# Nanobody design against a carboxymuconolactone decarboxylase family protein

The target was a carboxymuconolactone decarboxylase family protein from Chloroflexota.

Target sequence: MDTREARLERGRARRRELWGPEPPLDPSDPAYELQELMTEVLFGEVWSRPGLDVRSREIATLAALTVLGREPQLRSHIQAALNIGLTRQEITEILMQMAFYGGLPAALNALRVAREVFTERGIQAERLS

Starting nanobody, numbered sequentially along the chain: QVQLQESGGGLVQAGGSLRLSCAASGTLKYIYRMGWYRQAPGKERELVAGIKSDGSIKYADSVKGRFTISRDNAKNTVYLQMNSLKPEDTAVYYCAVLKWEYDGMWYKKLYWGQGTQVTVSS

Predicted starting complex, target first:
Amino acid sequence: MDTREARLERGRARRRELWGPEPPLDPSDPAYELQELMTEVLFGEVWSRPGLDVRSREIATLAALTVLGREPQLRSHIQAALNIGLTRQEITEILMQMAFYGGLPAALNALRVAREVFTERGIQAERLS
Amino acid sequence: QVQLQESGGGLVQAGGSLRLSCAASGTLKYIYRMGWYRQAPGKERELVAGIKSDGSIKYADSVKGRFTISRDNAKNTVYLQMNSLKPEDTAVYYCAVLKWEYDGMWYKKLYWGQGTQVTVSS
């Protein structure tokens, strides 16, 4: 039987794979309990299911965040995509393709976010683990 | 909100030295790295030196052995000692802070100072 604690531990490990060590969220933050639920269920269950690998899940997530215009989350997931081995060219192709499913402004905004992350990483190319 | 104030730029002859300072203020929780970037005319902005919160340091290959980055954690101030300056070091030097931000998810964001001109004459 899969316990809540086991799901949380698995979710934390998945998050470390995607982003490395993250700062702790303040328990008084209004989103604290929702973030714990995301760790448990989104990352501990959904992202940990064997039927789709982490790389493919990140691709699907980038597409959704682009179409929906969720720029802070998109920035976080572009950083995760680079961490797990997606190339700058692959990320660009994913975002550009969304112009034809979510509209040109959504794709152009997403490409601006990607450019900002690439600039950060390109200037720091040798320091990503 | 992070505010960065640079000082120490100027004109210097080749072989000379300059020391840049950058004081950070504002919301300084969750700093991942502080550092220096530079941008020469017609070129892309590039990292010169960075120091992570754990003390690890990285230099651009072009400045290794000539530049030294250091940090005063109590003052949230980063320094760049630039020795043996060459004309190709001529650029606007920008202080930068890379910090974690939270808006439903953690992400890193790079904050910039206004820049200080460094000109190295031959």

All structures and binding changes described here were computed, and none was checked by experiment.

## 1. Leu110 to Ile

Replacing Leu110 with Ile in the binder's CDR3 was predicted to impair binding. Leucine had only grazed target Glu120, and the variant could not be placed reliably on the target. Isoleucine branches closer to the backbone and may have fitted less well, though so faint a contact explained little. The starting sequence remained the working design.

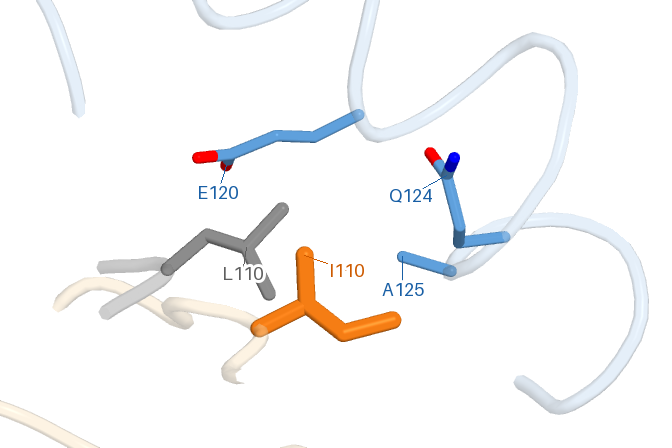
Leu110 to Ile near Glu120, Gln124 and Ala125, with the old side chain gray, the new one orange and target residues blue. The close-ups each come from a single predicted structure, whose polar contacts are dashed; the discussion ignores those that don't recur across predictions.

## 2. Asp103 to Thr

Changing CDR3 Asp103 to Thr left predicted affinity about the same. Aspartate had rested against target Pro72 and made a backbone hydrogen bond to Gln73. Threonine lost the Pro72 contact but added a second hydrogen bond to Gln73, while binder Met105 gained contact with target Ser76. These changes may have balanced out, and Asp103 stayed.

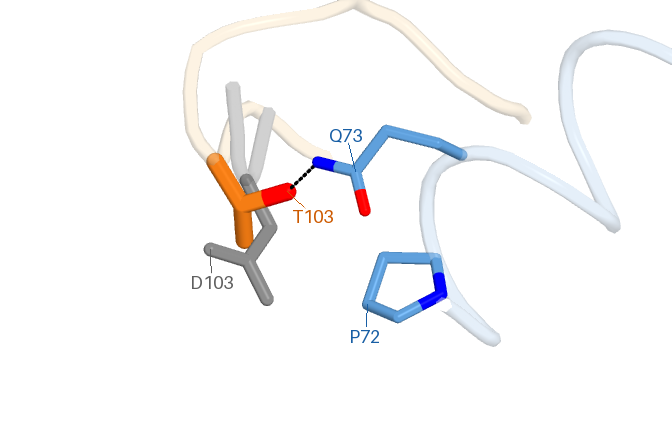
Asp103 to Thr beside target Pro72 and Gln73.

## 3. Lys109 to Phe

With CDR3 Lys109 replaced by Phe, computed binding went up sharply. Lysine had scarcely reached target Glu120, whereas phenylalanine packed against Arg75. An aromatic ring can lie along an arginine side chain without the repulsion a lysine would meet, which probably helped.

Elsewhere, binder Tyr37 gained packing and a hydrogen bond with target Thr119, Met105 met target Ser76, and Tyr102 stopped packing against target Gln35. Phe109 entered the working design.

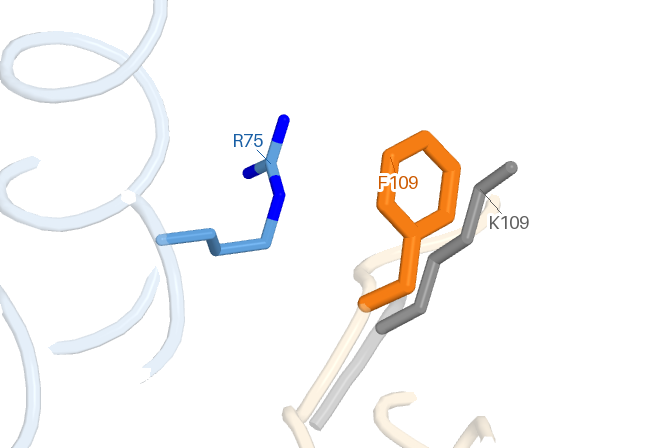
Lys109 to Phe beside target Arg75.

## 4. Asp103 to Asn

The replacement of Asp103 with Asn was disfavored by the calculation. Asparagine kept the backbone hydrogen bond to target Gln73 but lost contact with Pro72. Unlike threonine earlier, it added no hydrogen bond in return, a possible reason for the difference. Asp103 was retained.

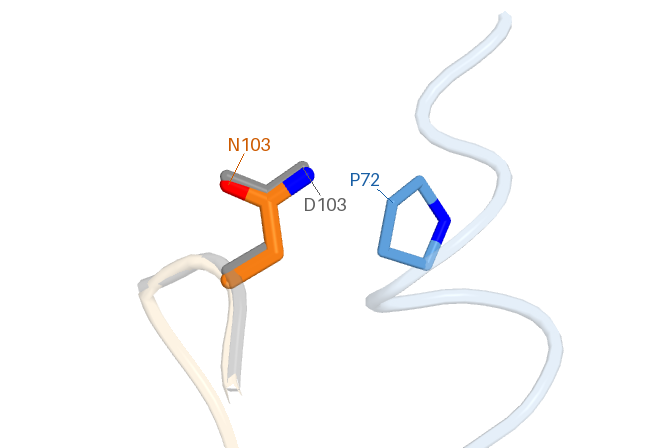
Asp103 to Asn beside target Pro72.

## 5. Phe109 to Tyr

The predicted effect of changing Phe109 to Tyr was roughly neutral. Both rings lay against target Arg75, suggesting that the hydroxyl added little. Binder Lys108 lost its packing on target Gln79 at no evident cost. The working design kept Phe109.

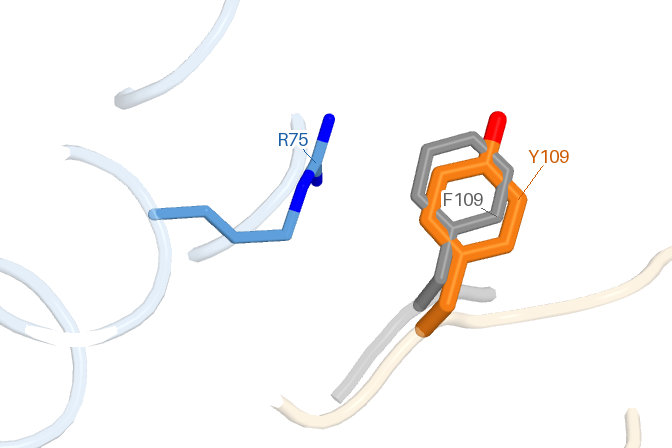
Phe109 to Tyr next to target Arg75.

## 6. Tyr107 to Trp

Replacing CDR3 Tyr107 with Trp was predicted to impair binding severely. Tyrosine had fitted against Pro72, Arg75 and Ser76 on a target helix, but the variant had no dependable bound model. The larger indole may have been too bulky for this site. Tyr107 stayed.

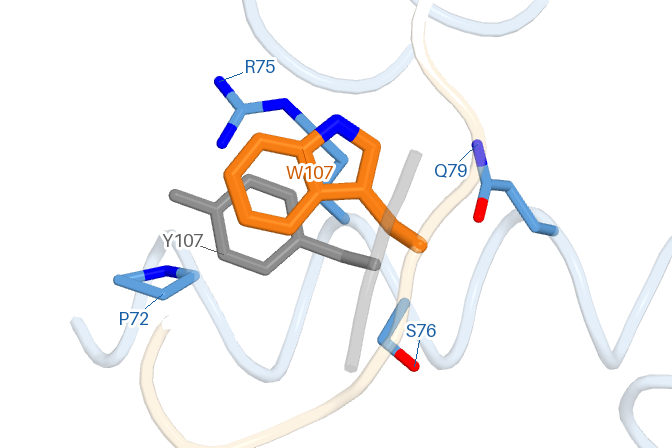
Tyr107 to Trp among target Pro72, Arg75, Ser76 and Gln79.

## 7. Phe109 to Ser

When Phe109 was changed to Ser, predicted affinity was much lower. The ring that had covered target Arg75 was gone, and the binder's position became uncertain. Serine was presumably too small to supply the surface that phenylalanine and tyrosine offered. The replacement was dropped.

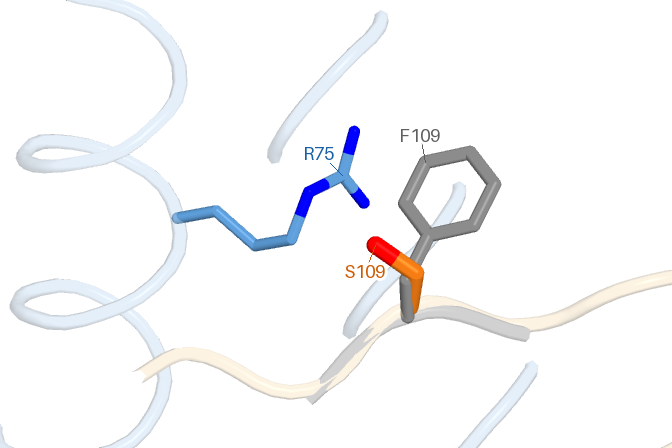
Phe109 to Ser beside target Arg75.

## 8. Leu98 to Asn

Changing CDR3 Leu98 to Asn had a strongly negative predicted effect. Leucine had packed against target Glu120, and no convincing complex emerged with asparagine. Glutamate has a nonpolar stem beneath its charged tip, which a leucine would probably cover better than a polar amide. Leu98 was kept.

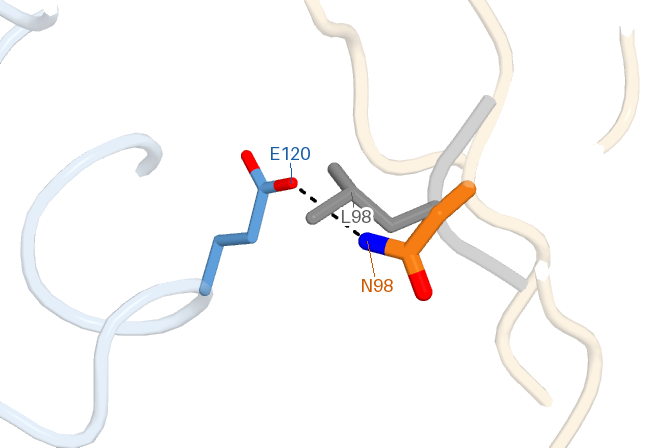
Leu98 to Asn beside target Glu120.

## 9. Lys108 to Ser

Computed binding went down steeply when CDR3 Lys108 became Ser. Lysine had packed against target Gln79 and made a backbone hydrogen bond to it, while lying near the similarly charged Arg121. Serine removed that potential repulsion, yet the variant had no reliable placement. The long side chain may have supported the loop, although the contacts did not establish this. Lys108 remained.

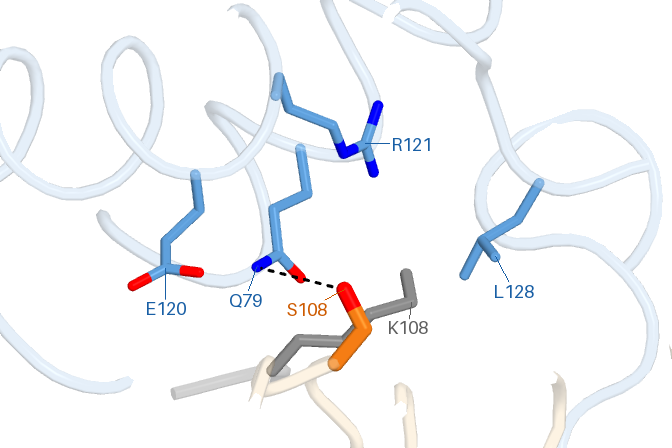
Lys108 to Ser near target Gln79, Glu120, Arg121 and Leu128.

## 10. Tyr102 to Ile

Replacing CDR3 Tyr102 with Ile was predicted to improve binding. Tyrosine had hydrogen-bonded to target Gln35, whereas isoleucine only brushed Leu25 and Gln35. Binder Lys108 also lost its packing on target Gln79. These contacts did not account for the gain, but suggested that the tyrosine's hydrogen bond was dispensable. Ile102 joined Phe109 in the working design.

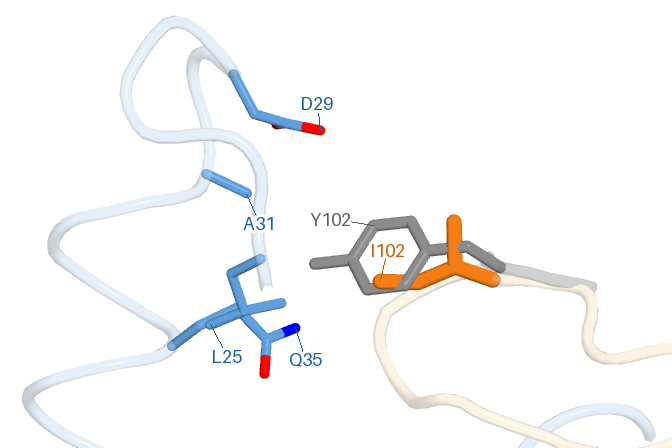
Tyr102 to Ile near target Leu25, Asp29, Ala31 and Gln35.

## 11. Phe109 to Asp

Predicted affinity was lower after Phe109 was replaced with Asp. Aspartate traded the ring's packing for a salt bridge with target Arg75. Charge pairing carries a cost in displaced water, and here it seemed worth less than aromatic contact. The working design was unchanged.

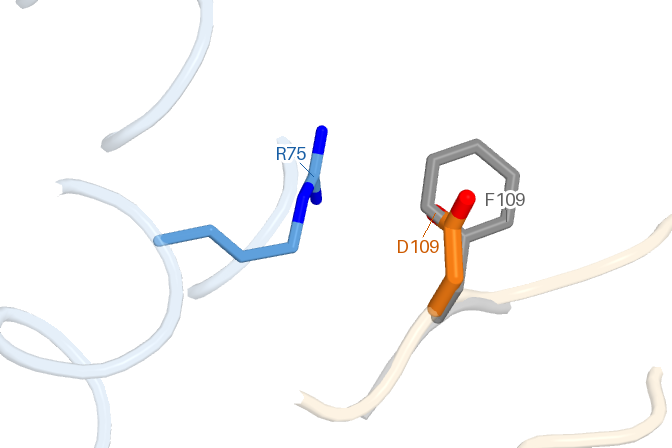
Phe109 to Asp beside target Arg75.

## 12. Trp100 to Met

The calculation strongly disfavored changing CDR3 Trp100 to Met. Tryptophan had spanned Glu22 and Pro23 in a target loop, while methionine reached only Pro23. Binder Tyr37 also lost its packing against target Glu120. A narrow, flexible chain was probably a poor substitute for the broad indole face. Trp100 stayed.

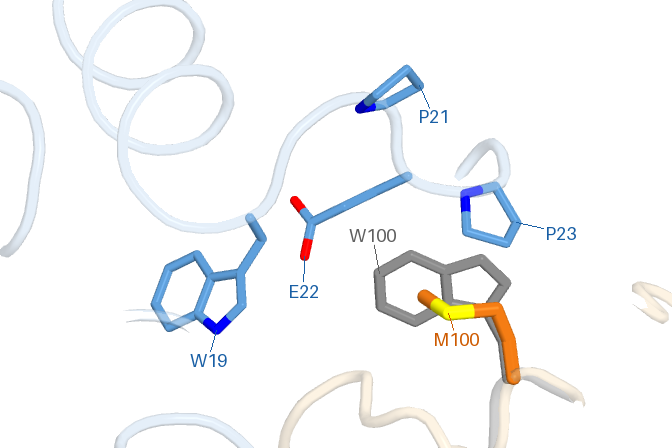
Trp100 to Met near target Trp19, Pro21, Glu22 and Pro23.

## 13. Ile102 to Pro

With Ile102 changed to Pro, computed binding fell a long way. Isoleucine had made only glancing contact with target Leu25 and Gln35, yet the variant could not be positioned with confidence. Proline restricts the backbone and lacks an amide hydrogen, so it may have distorted a loop that accommodated both tyrosine and isoleucine. Ile102 was retained.

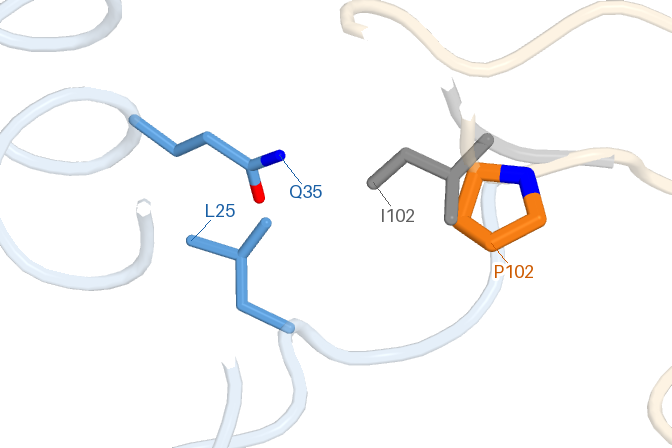
Ile102 to Pro beside target Leu25 and Gln35.

## 14. Leu110 to Lys

Replacing Leu110 with Lys was predicted to impair binding greatly. In this working design, leucine packed against target Glu120. Lysine offered an opposite charge to that glutamate but yielded no trustworthy bound arrangement. Together with the isoleucine result, this suggested that leucine's particular nonpolar shape mattered. Leu110 was kept.

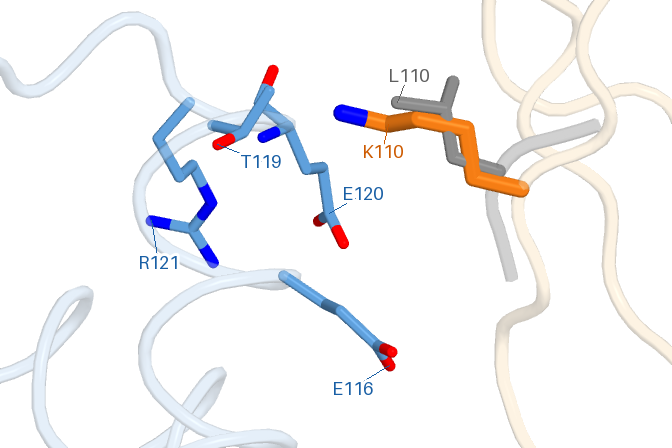
Leu110 to Lys, with the variant laid onto the earlier design's pose, near target Glu116, Thr119, Glu120 and Arg121.

## 15. Lys58 to Met

The predicted effect of changing CDR2 Lys58 to Met was positive. Lysine had lain just within reach of target Arg121, while methionine made no consistent target contact. Binder Tyr30 gained packing against target Pro24. Removing a positive charge near the arginine may have helped, though the original contact was marginal. Met58 was carried forward.

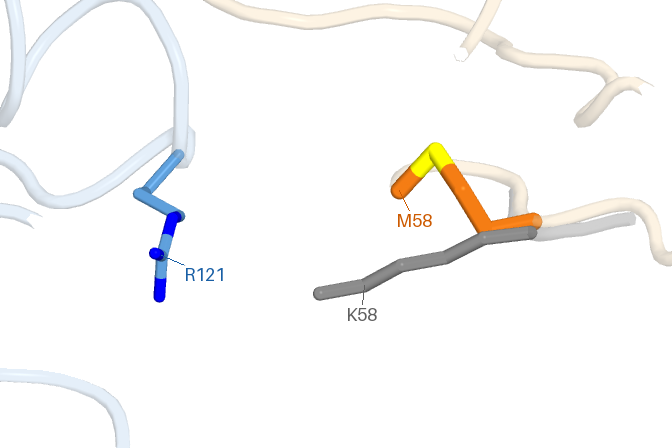
Lys58 to Met near target Arg121.

## 16. Phe109 to Tyr

Changing Phe109 to Tyr, now alongside Ile102 and Met58, left computed binding essentially unchanged. Either ring packed against target Arg75, as in round 5, so the hydroxyl again appeared to matter little. Phe109 stayed.

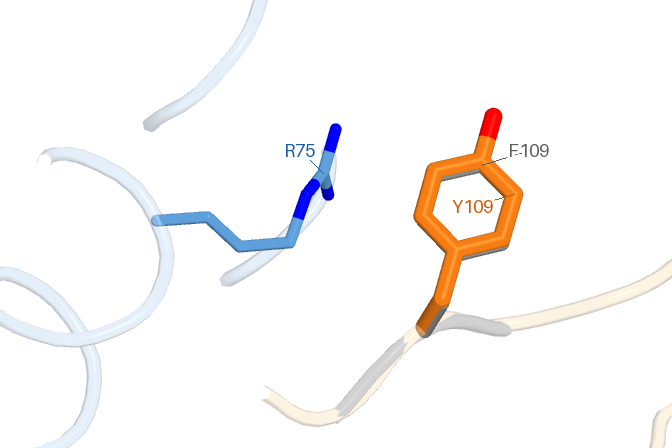
Phe109 to Tyr alongside target Arg75.

## Final design

The best design carried three replacements: Lys58 to Met, Tyr102 to Ile and Lys109 to Phe. Its predicted affinity was much higher than that of the starting nanobody, and its interface was modelled with confidence.

Final sequence: QVQLQESGGGLVQAGGSLRLSCAASGTLKYIYRMGWYRQAPGKERELVAGIKSDGSIMYADSVKGRFTISRDNAKNTVYLQMNSLKPEDTAVYYCAVLKWEIDGMWYKFLYWGQGTQVTVSS

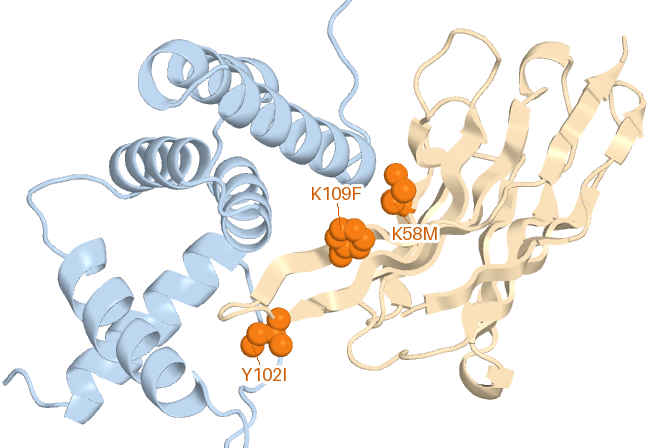
The whole final complex, with the target pale blue, the binder pale orange and side chains that differ from the start as orange spheres.

## What the predictions favored against this target

CDR3 carried most of the modelled interface. The predictions favored Phe or Tyr at binder position 109 against target Arg75, Tyr107 against Pro72, Arg75 and Ser76, and the broad ring of Trp100 over Glu22 and Pro23. They also favored leucines at binder positions 98 and 110 against target Glu120, and the long Lys108 beside Gln79.

Binder position 103 accepted Asp or Thr near target Gln73. Ile102 and Met58 were preferred to the original residues despite little direct contact. Binder Met105 lay against target Trp19, Met38, Gln73 and His77, Trp106 against Glu22, Pro23 and Ser76, and framework Tyr37 against Thr119 and Glu120, but none of the three was varied.

The replacements to avoid, by these predictions, were Asn at binder position 98 or 103, Met at 100, Pro at 102, Trp at 107, Ser at 108, Ser or Asp at 109, and Ile or Lys at 110. Even beside the charged Arg75 and Glu120, the calculation favored well-fitted aromatic or nonpolar side chains over the opposite charges that were tried.